The target is a death-on-curing family protein from Bifidobacterium, possibly a single domain of it, and the binder is a nanobody of 118 residues. Every structure here is a computer model, and every binding outcome is a prediction drawn from such models, with nothing measured.

Target sequence: MTTSSRGYAPISMSDEEISMLVSSLMDIHREVVKERGFSLGARIPDVVRTQIEGRIESVILSSFGDHFGTTPADRFSDIFEQMAHFAYHMAKGHIFADGNKRTTMISCFSILKSEHIEITTQDAVEARENEVYIYIQQLVTGETGEKDFSDFLRTHSQKMASTEEFKRE

Starting nanobody: EVQLQESGGGLVQAGGSLRLSCAASGSISDAFFTGWYRQAPGKQREVVAVIFGDGEGVYVDSVKGRFTISRDNAKNTVYLQMNSLKPEDTAVYYCNVFYMDDEIYEEWGKGTLVTVSS

Structure prediction before any mutation:
């Protein structure tokens, strides 16, 4: 019997996976702020763009990479603790002037989904009304901590067997 | 709408120093970045230095080690300390604030002239 807790181990990323995730987060942020009718590319100096990418990479390395001879499994007890660390530093780190919380939320869902983990929340019309968004906001303000957020994700998670179960029929 | 007023420009000999100030009519602490650009005669306006909301400054290579950007949130003022000035630093210097809140917008000052004599 494989315990469900073993399906929730921290993930590790190679240097190549880290680089791809940096690019993905830039794309997610661009889509998040696109709804406000602007383009980042022509207005953002290269030195600013490079700094943003470096800030994202630093958070990704601390969350998903090897750090001073430790692996993510050495630093985190499960993927939810890992994601809370990631979310805190992405949202609080002043990486973007706007869209930090939404970019962080979408990134968390995308990473968890790649591990077949769904987070179930109440339906919300606006992103700012989403329970995960609200928790991320509370992390930034200090109303809650990473432990509370990881507990929230853990209790609202479901490890999906994937769409492959429909293929058996 | 935030309005920006630069001061501190002038004539200085090569190797000298100047400190530029940019007073904002409103809060700049929520800006994505605040910065300094410059435009030499016949050239395009170029970035010199920017400071992010968390206080981190970044610089183009040509001024790294000589210029320091800083911010005083209580005074809504951004500074550019320019040391070891060279004739090629001669330009009109512009203050800029860049916001990415509900909408992207930026504001520019009217500029202050810096002339570095050889």
């Amino acid at each position: 019997m494989t315990t469900s807790s073993r399906g929730y181990a921290p993930i590790s990323m190679s240097d190549e996976e880290i680089s791809m995730l940096v690019s993905s987060l830039m794309d997610i942020h661009r889509e998040v702020v696109k709804e406000r009718g602007f383009s980042l590319g022509a207005r953002i100096p290269d030195v600013v763009r490079t700094q943003i990418e470096g800030r994202i990479e630093s958070v990704i390395l601390s969350s998903f990479g090897d750090h001073f001879g430790t692996t993510p499994a050495d630093r985190f007890s499960d993927i939810f603790e890992q994601m809370a660390h990631f979310a805190y530093h992405m949202a609080k780190g002043h990486i973007f002037a706007d869209g930090n919380k939404r970019t962080t939320m979408i990134s968390c869902f995308s990473i968890l989904k790649s591990e077949h983990i769904e987070i179930t929340t109440q339906d919300a019309v606006e992103a700012r009304e989403n329970e995960v968004y609200i928790y991320i906001q509370q992390l930034v303000t200090g109303e809650t901590g990473e432990k509370d957020f990881s507990d929230f994700l853990r209790t609202h998670s479901q490890k999906m067997a994937s769409t492959e179960e429909f293929k058996r029929e | 709408e935030v309005q920006l007023q630069e001061s501190g420009g002038g004539l200085v000999q090569a190797g000298g120093s100047l400190r530029l100030s940019c007073a904002a009519s409103g809060s700049i602490s929520d800006a994505f970045f605040t910065g300094w650009y410059r435009q030499a005669p016949g050239k395009q306006r170029e970035v010199v230095a920017v400071i992010f909301g968390d206080g981190e400054g970044v610089y183009v290579d040509s001024v790294k080690g000589r210029f320091t950007i800083s911010r005083d949130n209580a005074k809504n003022t951004v500074y550019l300390q320019m040391n070891s000035l060279k004739p090629e630093d001669t330009a009109v210097y512009y203050c800029n604030v860049f916001y990415m809140d509900d909408e992207i917008y930026e504001e520019w000052g009217k500029g202050t002239l810096v002339t570095v004599s050889s």

Residues are numbered sequentially along each chain, without an antibody numbering scheme, and belong to the nanobody unless marked as the target's. In CDR1, Phe32 rests against target Ile52, Phe96 and Ala97, and Phe33 against target Val48. CDR2 lies along a helix: Val50, Phe52 and Val58 together cover target Val47, Val48 and Gln51, while Asp54 and Glu56 form salt bridges with target Arg55. Framework Val47 meets target Pro45. In CDR3, Phe98 contacts target Arg43 and Ile44, Ile104 contacts target Phe38, and Asp101 and Asp102 make backbone hydrogen bonds with target Arg36.

Each mutant is made from, and compared with, the best design so far, called the parent.

Q: How does the starting design respond to p.Phe33Leu+p.Asp54Glu?

A: The pair is computed to be strongly unfavorable, and the parent stays. Phe33 lays a flat ring on target Val48, and Asp54 pairs with target Arg55 while leaning on target His94. Leucine keeps the hydrophobicity and glutamate the charge, yet the mutant cannot be placed reliably on the target. Shape or reach may matter at one or both positions.

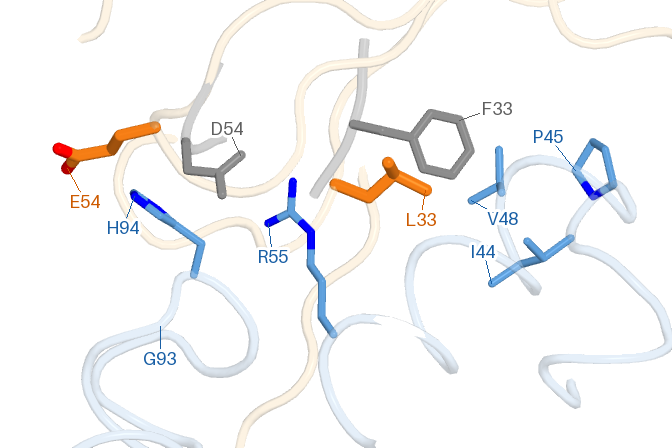
Close-up of p.Phe33Leu+p.Asp54Glu with target Val48, Arg55 and His94, showing old side chains in gray, new ones in orange and target residues in blue. Throughout, dashed lines are the polar contacts of just the one model drawn; the description keeps to bonds found in a majority of the models.

Q: What comes of p.Gly53Gln+p.Met100Gln+p.Asp101Arg?

A: This mutant is computed to be favorable and becomes the parent. Met100 only brushes the target, whereas Gln100 settles against target Ala97 and Asp98 and hydrogen-bonds to the latter, a job methionine cannot do well. Gln53 adds a faint contact with target His94. Arg101 loses the backbone hydrogen bond to target Arg36 and merely grazes it. The new bond at position 100 may help, but the credit cannot be divided among the edits.

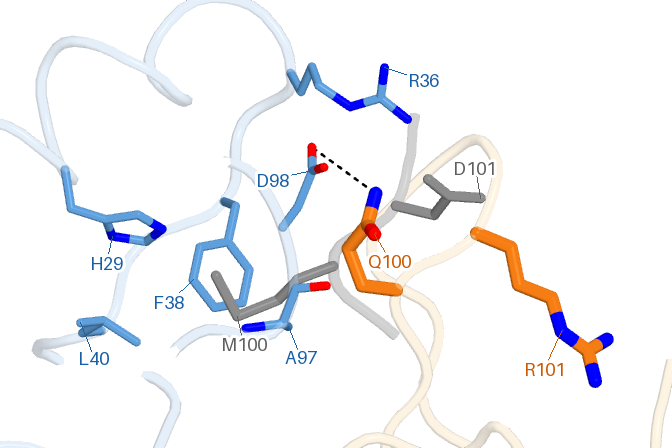
Close-up of p.Met100Gln+p.Asp101Arg with target Arg36, Phe38, Ala97 and Asp98.

Q: What is the effect of p.Val58Ala+p.Gln100Gly+p.Tyr105Thr?

A: The set is computed to be favorable, and all three edits carry forward. Ala58 gives up valine's packing against target Val47 and Gln51, retaining a light touch on the former. Gly100 drops the hydrogen bond to target Asp98, and Thr105 skims target Arg43, where tyrosine had no steady contact. Meanwhile the unedited Asp102 gains packing and a salt bridge with target Arg36. Smaller side chains may let CDR3 settle differently.

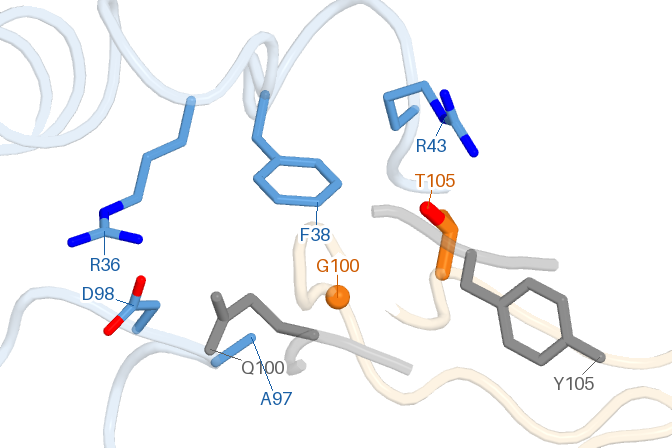
Close-up of p.Gln100Gly+p.Tyr105Thr with target Arg36, Phe38, Arg43, Ala97 and Asp98.

Q: How does p.Phe32Met+p.Phe33Tyr+p.Phe52Leu fare?

A: It is computed to be highly unfavorable and is discarded. In the parent, Phe32 nestles among target Ile52, Ile95, Phe96 and Ala97, Phe33 covers target Pro45 and Val48, and Phe52 covers target Val48 and Gln51. The mutant has no dependable pose. Removing two rings and adding a hydroxyl to the third plausibly upsets this largely hydrophobic patch.

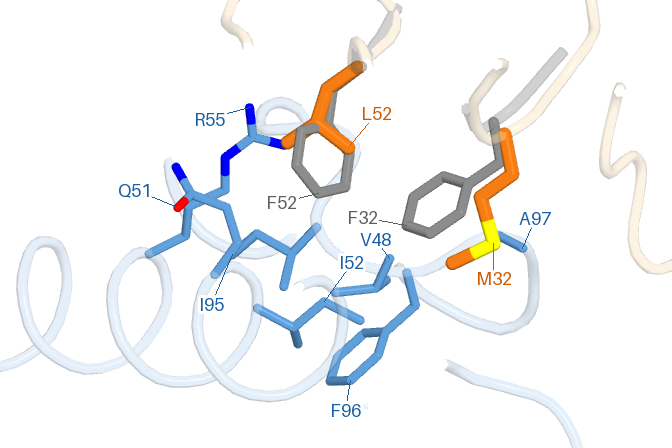
Close-up of p.Phe32Met+p.Phe52Leu, laid onto the parent's pose, with target Val48, Gln51, Ile52, Phe96 and Ala97.

Q: And p.Phe32Leu+p.Val50Trp?

A: This pair is also computed to be very unfavorable, with no trustworthy pose, so the parent stands. Leucine offers less surface than Phe32 to target Ile52 and the loop around target Phe96. Tryptophan needs far more room than Val50, which already sits against target Val48. A gap, crowding or both could be responsible.

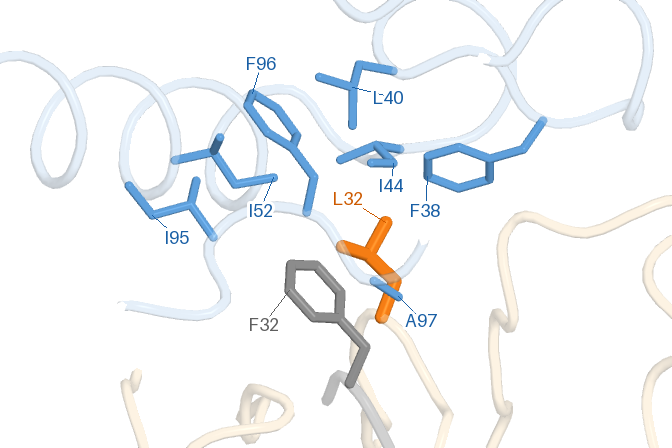
Close-up of p.Phe32Leu with target Ile52, Ile95, Phe96 and Ala97.

Q: What happens with p.Asp54Pro+p.Gly100Arg?

A: The result is computed to be strongly unfavorable, and neither edit is kept. Pro54 has no charge to pair with target Arg55 and makes no lasting contact. Arg100 reaches much farther than glycine, hydrogen-bonding to target His94 and resting on target Ala97. Although Ile104 gains target Phe38, Glu56 loses its hydrogen bond to target Gln51, and Asp102 loses its hold on target Arg36. The new contacts appear not to repay the lost salt bridges.

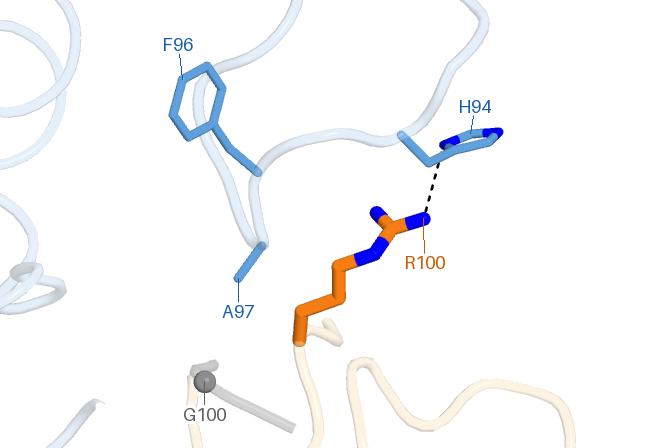
Close-up of p.Gly100Arg, with the parent laid onto the new pose, showing target His94, Phe96 and Ala97.

Q: Where does p.Phe32Trp+p.Gln53Ser+p.Thr105Ile lead?

A: It is computed to be unfavorable by a wide margin and is set aside. Trp32 keeps target Ile52, Phe96 and Ala97, spreads to target Phe38, Ile44, Val48 and His94, and hydrogen-bonds to the backbone of target Ile95. Ser53 bonds to target His94, where glutamine had no steady contact. Ile105 leaves target Arg43, Ile104 gains target Phe38, and Asp102 stops packing on target Arg36. These contacts do not explain so large a decline, and they show that a busier interface need not be a better one.

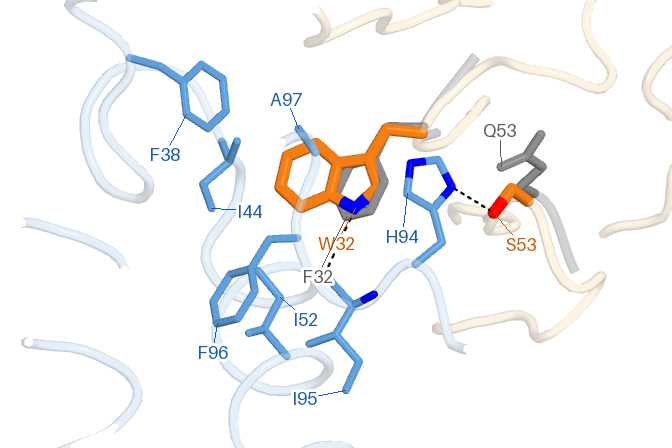
Close-up of p.Phe32Trp+p.Gln53Ser with target Phe38, Ile52, His94, Ile95 and Phe96.

Q: What does p.Phe52Leu+p.Tyr59Ser+p.Tyr99Arg do?

A: The combination is computed to be unfavorable, leaving the parent in place. Leu52 keeps target Gln51 but trades the hydrophobic target Val48 for target Arg55. Ser59 grazes target Val47 as tyrosine did, and Arg99 loses a faint contact with target Ala97. Elsewhere, framework Tyr37 comes off target Pro45 and Asp102 loses its salt bridge with target Arg36, suggesting that the cost is spread across the interface.

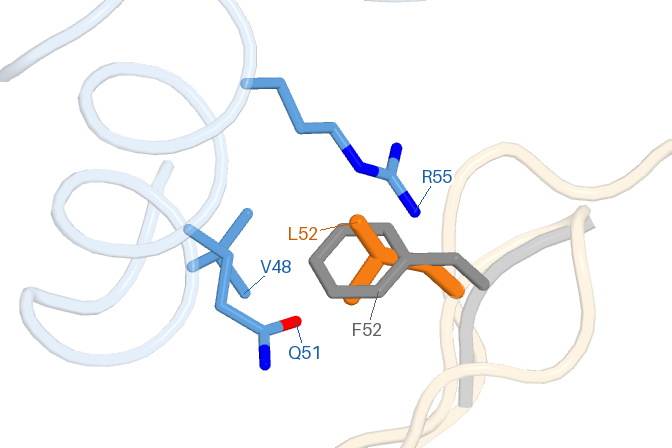
Close-up of p.Phe52Leu with target Val48, Gln51 and Arg55.

Q: How does p.Tyr59His+p.Gly100Thr+p.Thr105Arg compare with the parent?

A: It is computed to be much less favorable and goes no further. His59 still just skims target Val47. Thr100 presses on target Ala97, which glycine only brushed, while Arg105 loses touch with the like-charged target Arg43. Ile104 gains target Phe38 and Arg43, but packing is lost between Phe32 and target Ile95, Tyr37 and target Pro45, and Asp102 and target Arg36. A shift in CDR3 may be loosening contacts elsewhere.

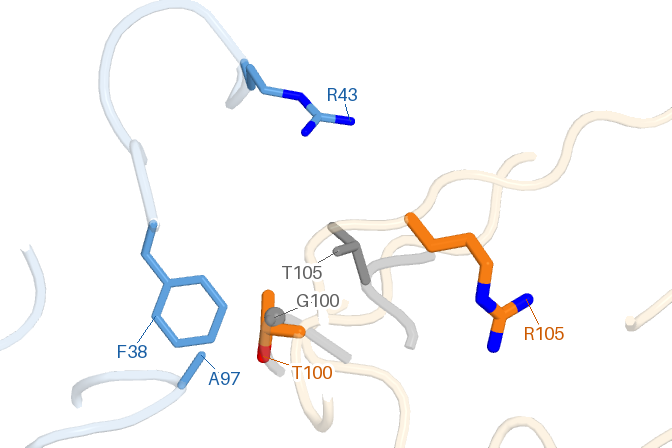
Close-up of p.Gly100Thr+p.Thr105Arg with target Phe38, Arg43 and Ala97.

Q: What follows from p.Phe32Met+p.Phe52His+p.Asp102Tyr?

A: A strongly unfavorable change is computed, with no reliable placement, and the mutant is dropped. Flexible methionine replaces the ring beside target Ile52 and Phe96. Histidine brings a smaller, polar ring to the position facing target Val48, and tyrosine removes the charge that pairs with target Arg36. Any of these could contribute.

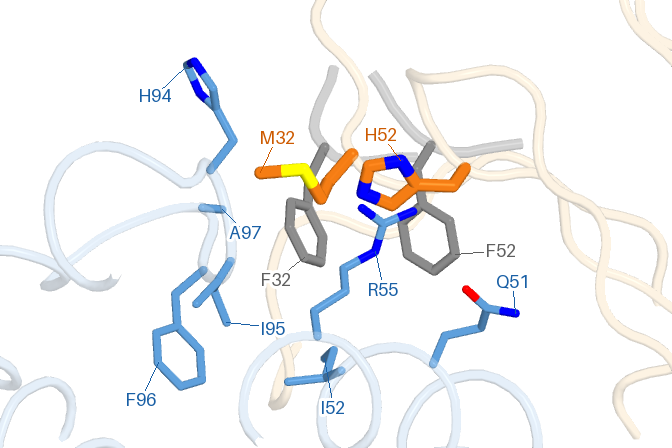
Close-up of p.Phe32Met+p.Phe52His with target Gln51, Ile52, Arg55 and Phe96.

Q: What about p.Glu56Lys+p.Arg101Gln+p.Thr105Ile?

A: These edits are computed to be unfavorable, and the parent is retained. Glu56 hydrogen-bonds to target Gln51 and forms a salt bridge with target Arg55, whereas Lys56 only leans on the glutamine. Gln101 brushes target Ala97 and Asp98, where arginine had no steady contact, and Ile105 leaves target Arg43. Ile104 again gains target Phe38 as Asp102 loses packing on target Arg36. Reversing the charge near target Arg55 is a likely, though unisolated, cause.

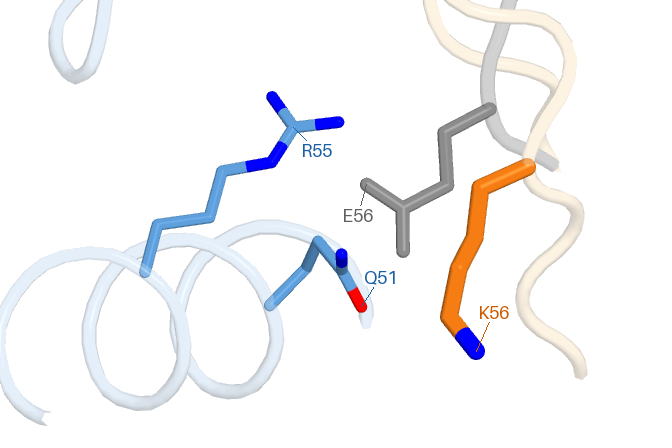
Close-up of p.Glu56Lys with target Gln51 and Arg55.

Q: How does the design respond to p.Gly57Pro+p.Tyr99Trp?

A: The pair is computed to be favorable, and this mutant takes over as parent. Neither glycine nor proline at CDR2 position 57 holds a contact with the target, and Trp99 in CDR3 grazes target Ala97 just as tyrosine did. Contacts therefore do not account for the gain. Proline might stiffen CDR2, or tryptophan might support CDR3 from within the nanobody.

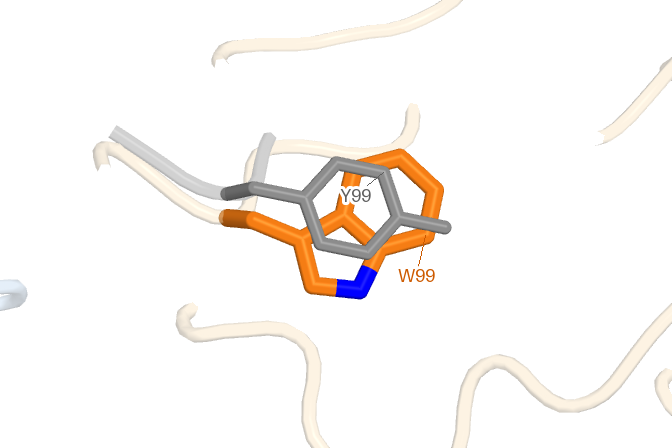
Close-up of p.Tyr99Trp, with no target residue near enough to be drawn.

Q: What is the effect of p.Phe98Met+p.Gly100Asn?

A: It is computed to be highly unfavorable, so both edits are discarded. Phe98 lightly touches target Ala97, and Met98 lightly touches target Arg43 instead. Asn100 goes beyond glycine's faint contacts, packing on target Ala97 and hydrogen-bonding to its backbone. That gain does not explain the decline, which might come from altering the shape of CDR3.

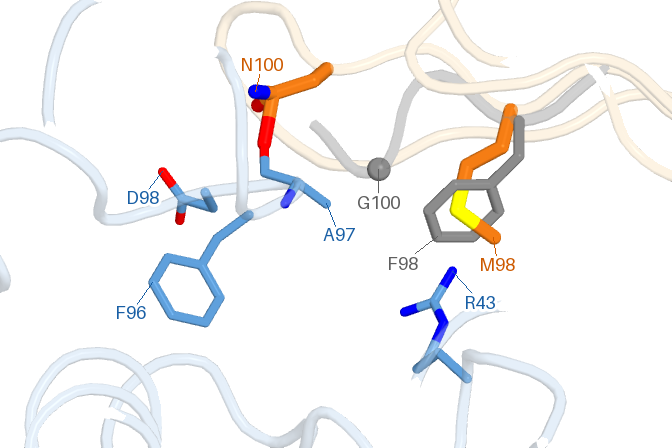
Close-up of p.Phe98Met+p.Gly100Asn, with the parent laid onto the new pose, showing target Arg43, Phe96, Ala97 and Asp98.

Q: What comes of p.Phe52Leu+p.Ala58Leu+p.Arg101Gln?

A: The change is computed to be roughly neutral, and the parent stays. Leu52 only grazes target Gln51 and Arg55 and leaves target Val48, as does Val50. Leu58, however, extends beyond alanine's contact with target Val47 to cover target Val48 and Gln51, perhaps making up for the missing ring. Gln101 adds a hydrogen bond to the backbone of target Ala97. Phe98 and Glu106 engage target Arg43 and Thr105 meets target Phe38, while Tyr37 loses target Pro45. Gains and losses seem to cancel.

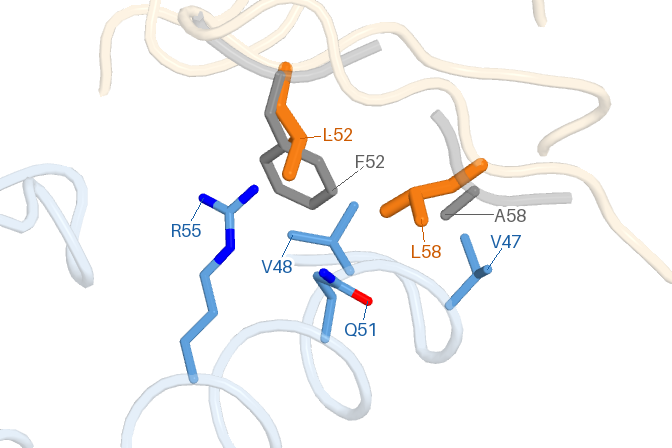
Close-up of p.Phe52Leu+p.Ala58Leu with target Val47, Val48, Gln51 and Arg55.

Q: How does p.Phe33Ile+p.Phe52Leu+p.Asp102Phe fare?

A: It is computed to be very unfavorable and is not kept. In the parent, Phe33 and Phe52 both rest on target Val48, and Asp102 now just brushes target Arg36 and Gly37. The mutant docks elsewhere, with Ile33 on target Lys113 and His116, Leu52 on target His116 and Ala161, and Phe102 on target Ile11, Met13, Glu17 and Ser114. Losing both rings may weaken the original fit while the new phenylalanine finds another surface.

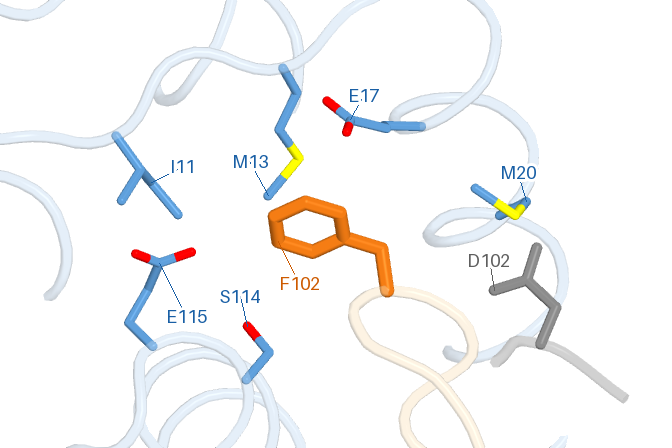
Close-up of p.Asp102Phe, with the parent laid onto the new pose, showing target Ile11, Met13, Glu17 and Ser114.

Q: What happens with p.Phe52Tyr+p.Tyr59Leu+p.Asp102Arg?

A: This set is computed to be strongly unfavorable, yields no credible pose, and is dropped. Tyr52 adds a hydroxyl to a ring already lying against target Val48, Gln51 and Arg55. Leu59 replaces a tyrosine that only skims target Val47, and Arg102 puts a positive charge near target Arg36. Crowding and repulsion are both plausible.

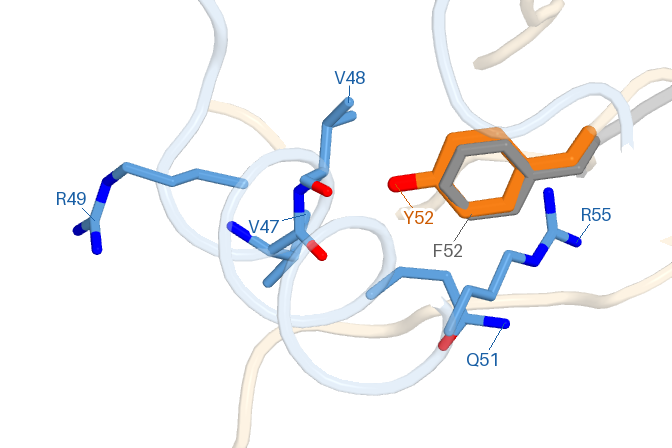
Close-up of p.Phe52Tyr, laid onto the parent's pose, with target Val48, Gln51 and Arg55.

The best design overall carries p.Gly53Gln+p.Gly57Pro+p.Val58Ala+p.Tyr99Trp+p.Met100Gly+p.Asp101Arg+p.Tyr105Thr. It is computed to be far more favorable than the start, and its interface is predicted with moderate confidence.

Final nanobody: EVQLQESGGGLVQAGGSLRLSCAASGSISDAFFTGWYRQAPGKQREVVAVIFQDGEPAYVDSVKGRFTISRDNAKNTVYLQMNSLKPEDTAVYYCNVFWGRDEITEEWGKGTLVTVSS

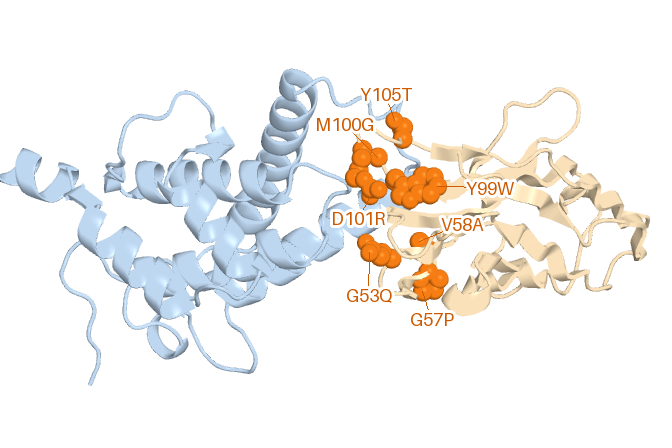
The whole final complex, with the target in pale blue, the nanobody in pale orange and side chains that differ from the start as orange spheres.

The predictions favor a hydrophobic core centered on three phenylalanines: Phe32 against target Ile52 and the loop from target Ile95 to Ala97, Phe33 against target Val48, and Phe52 across target Val48, Gln51 and Arg55. Val50 and Ala58 complete the cover of the helix, and framework Tyr37 and Val47 rest on target Pro45. No mutant that replaces one of those phenylalanines improves, and Leu52 breaks even only in the mutant that also carries Leu58.

Around this core, the models favor acidic side chains facing the target's arginines, especially Asp54 at target Arg55. Glu56 and Asp102 also appear worth keeping, although neither makes a firm contact in the final model. Glycine is favored at position 100: glutamine appears in one improved mutant, but those with arginine, threonine or asparagine fall well behind despite new contacts.

Since no edit is tested alone, these preferences are inferences. The predictions argue against reshaping the core rings, putting positive charge beside target Arg55 or Arg36, and adding bulk merely to touch more of the target.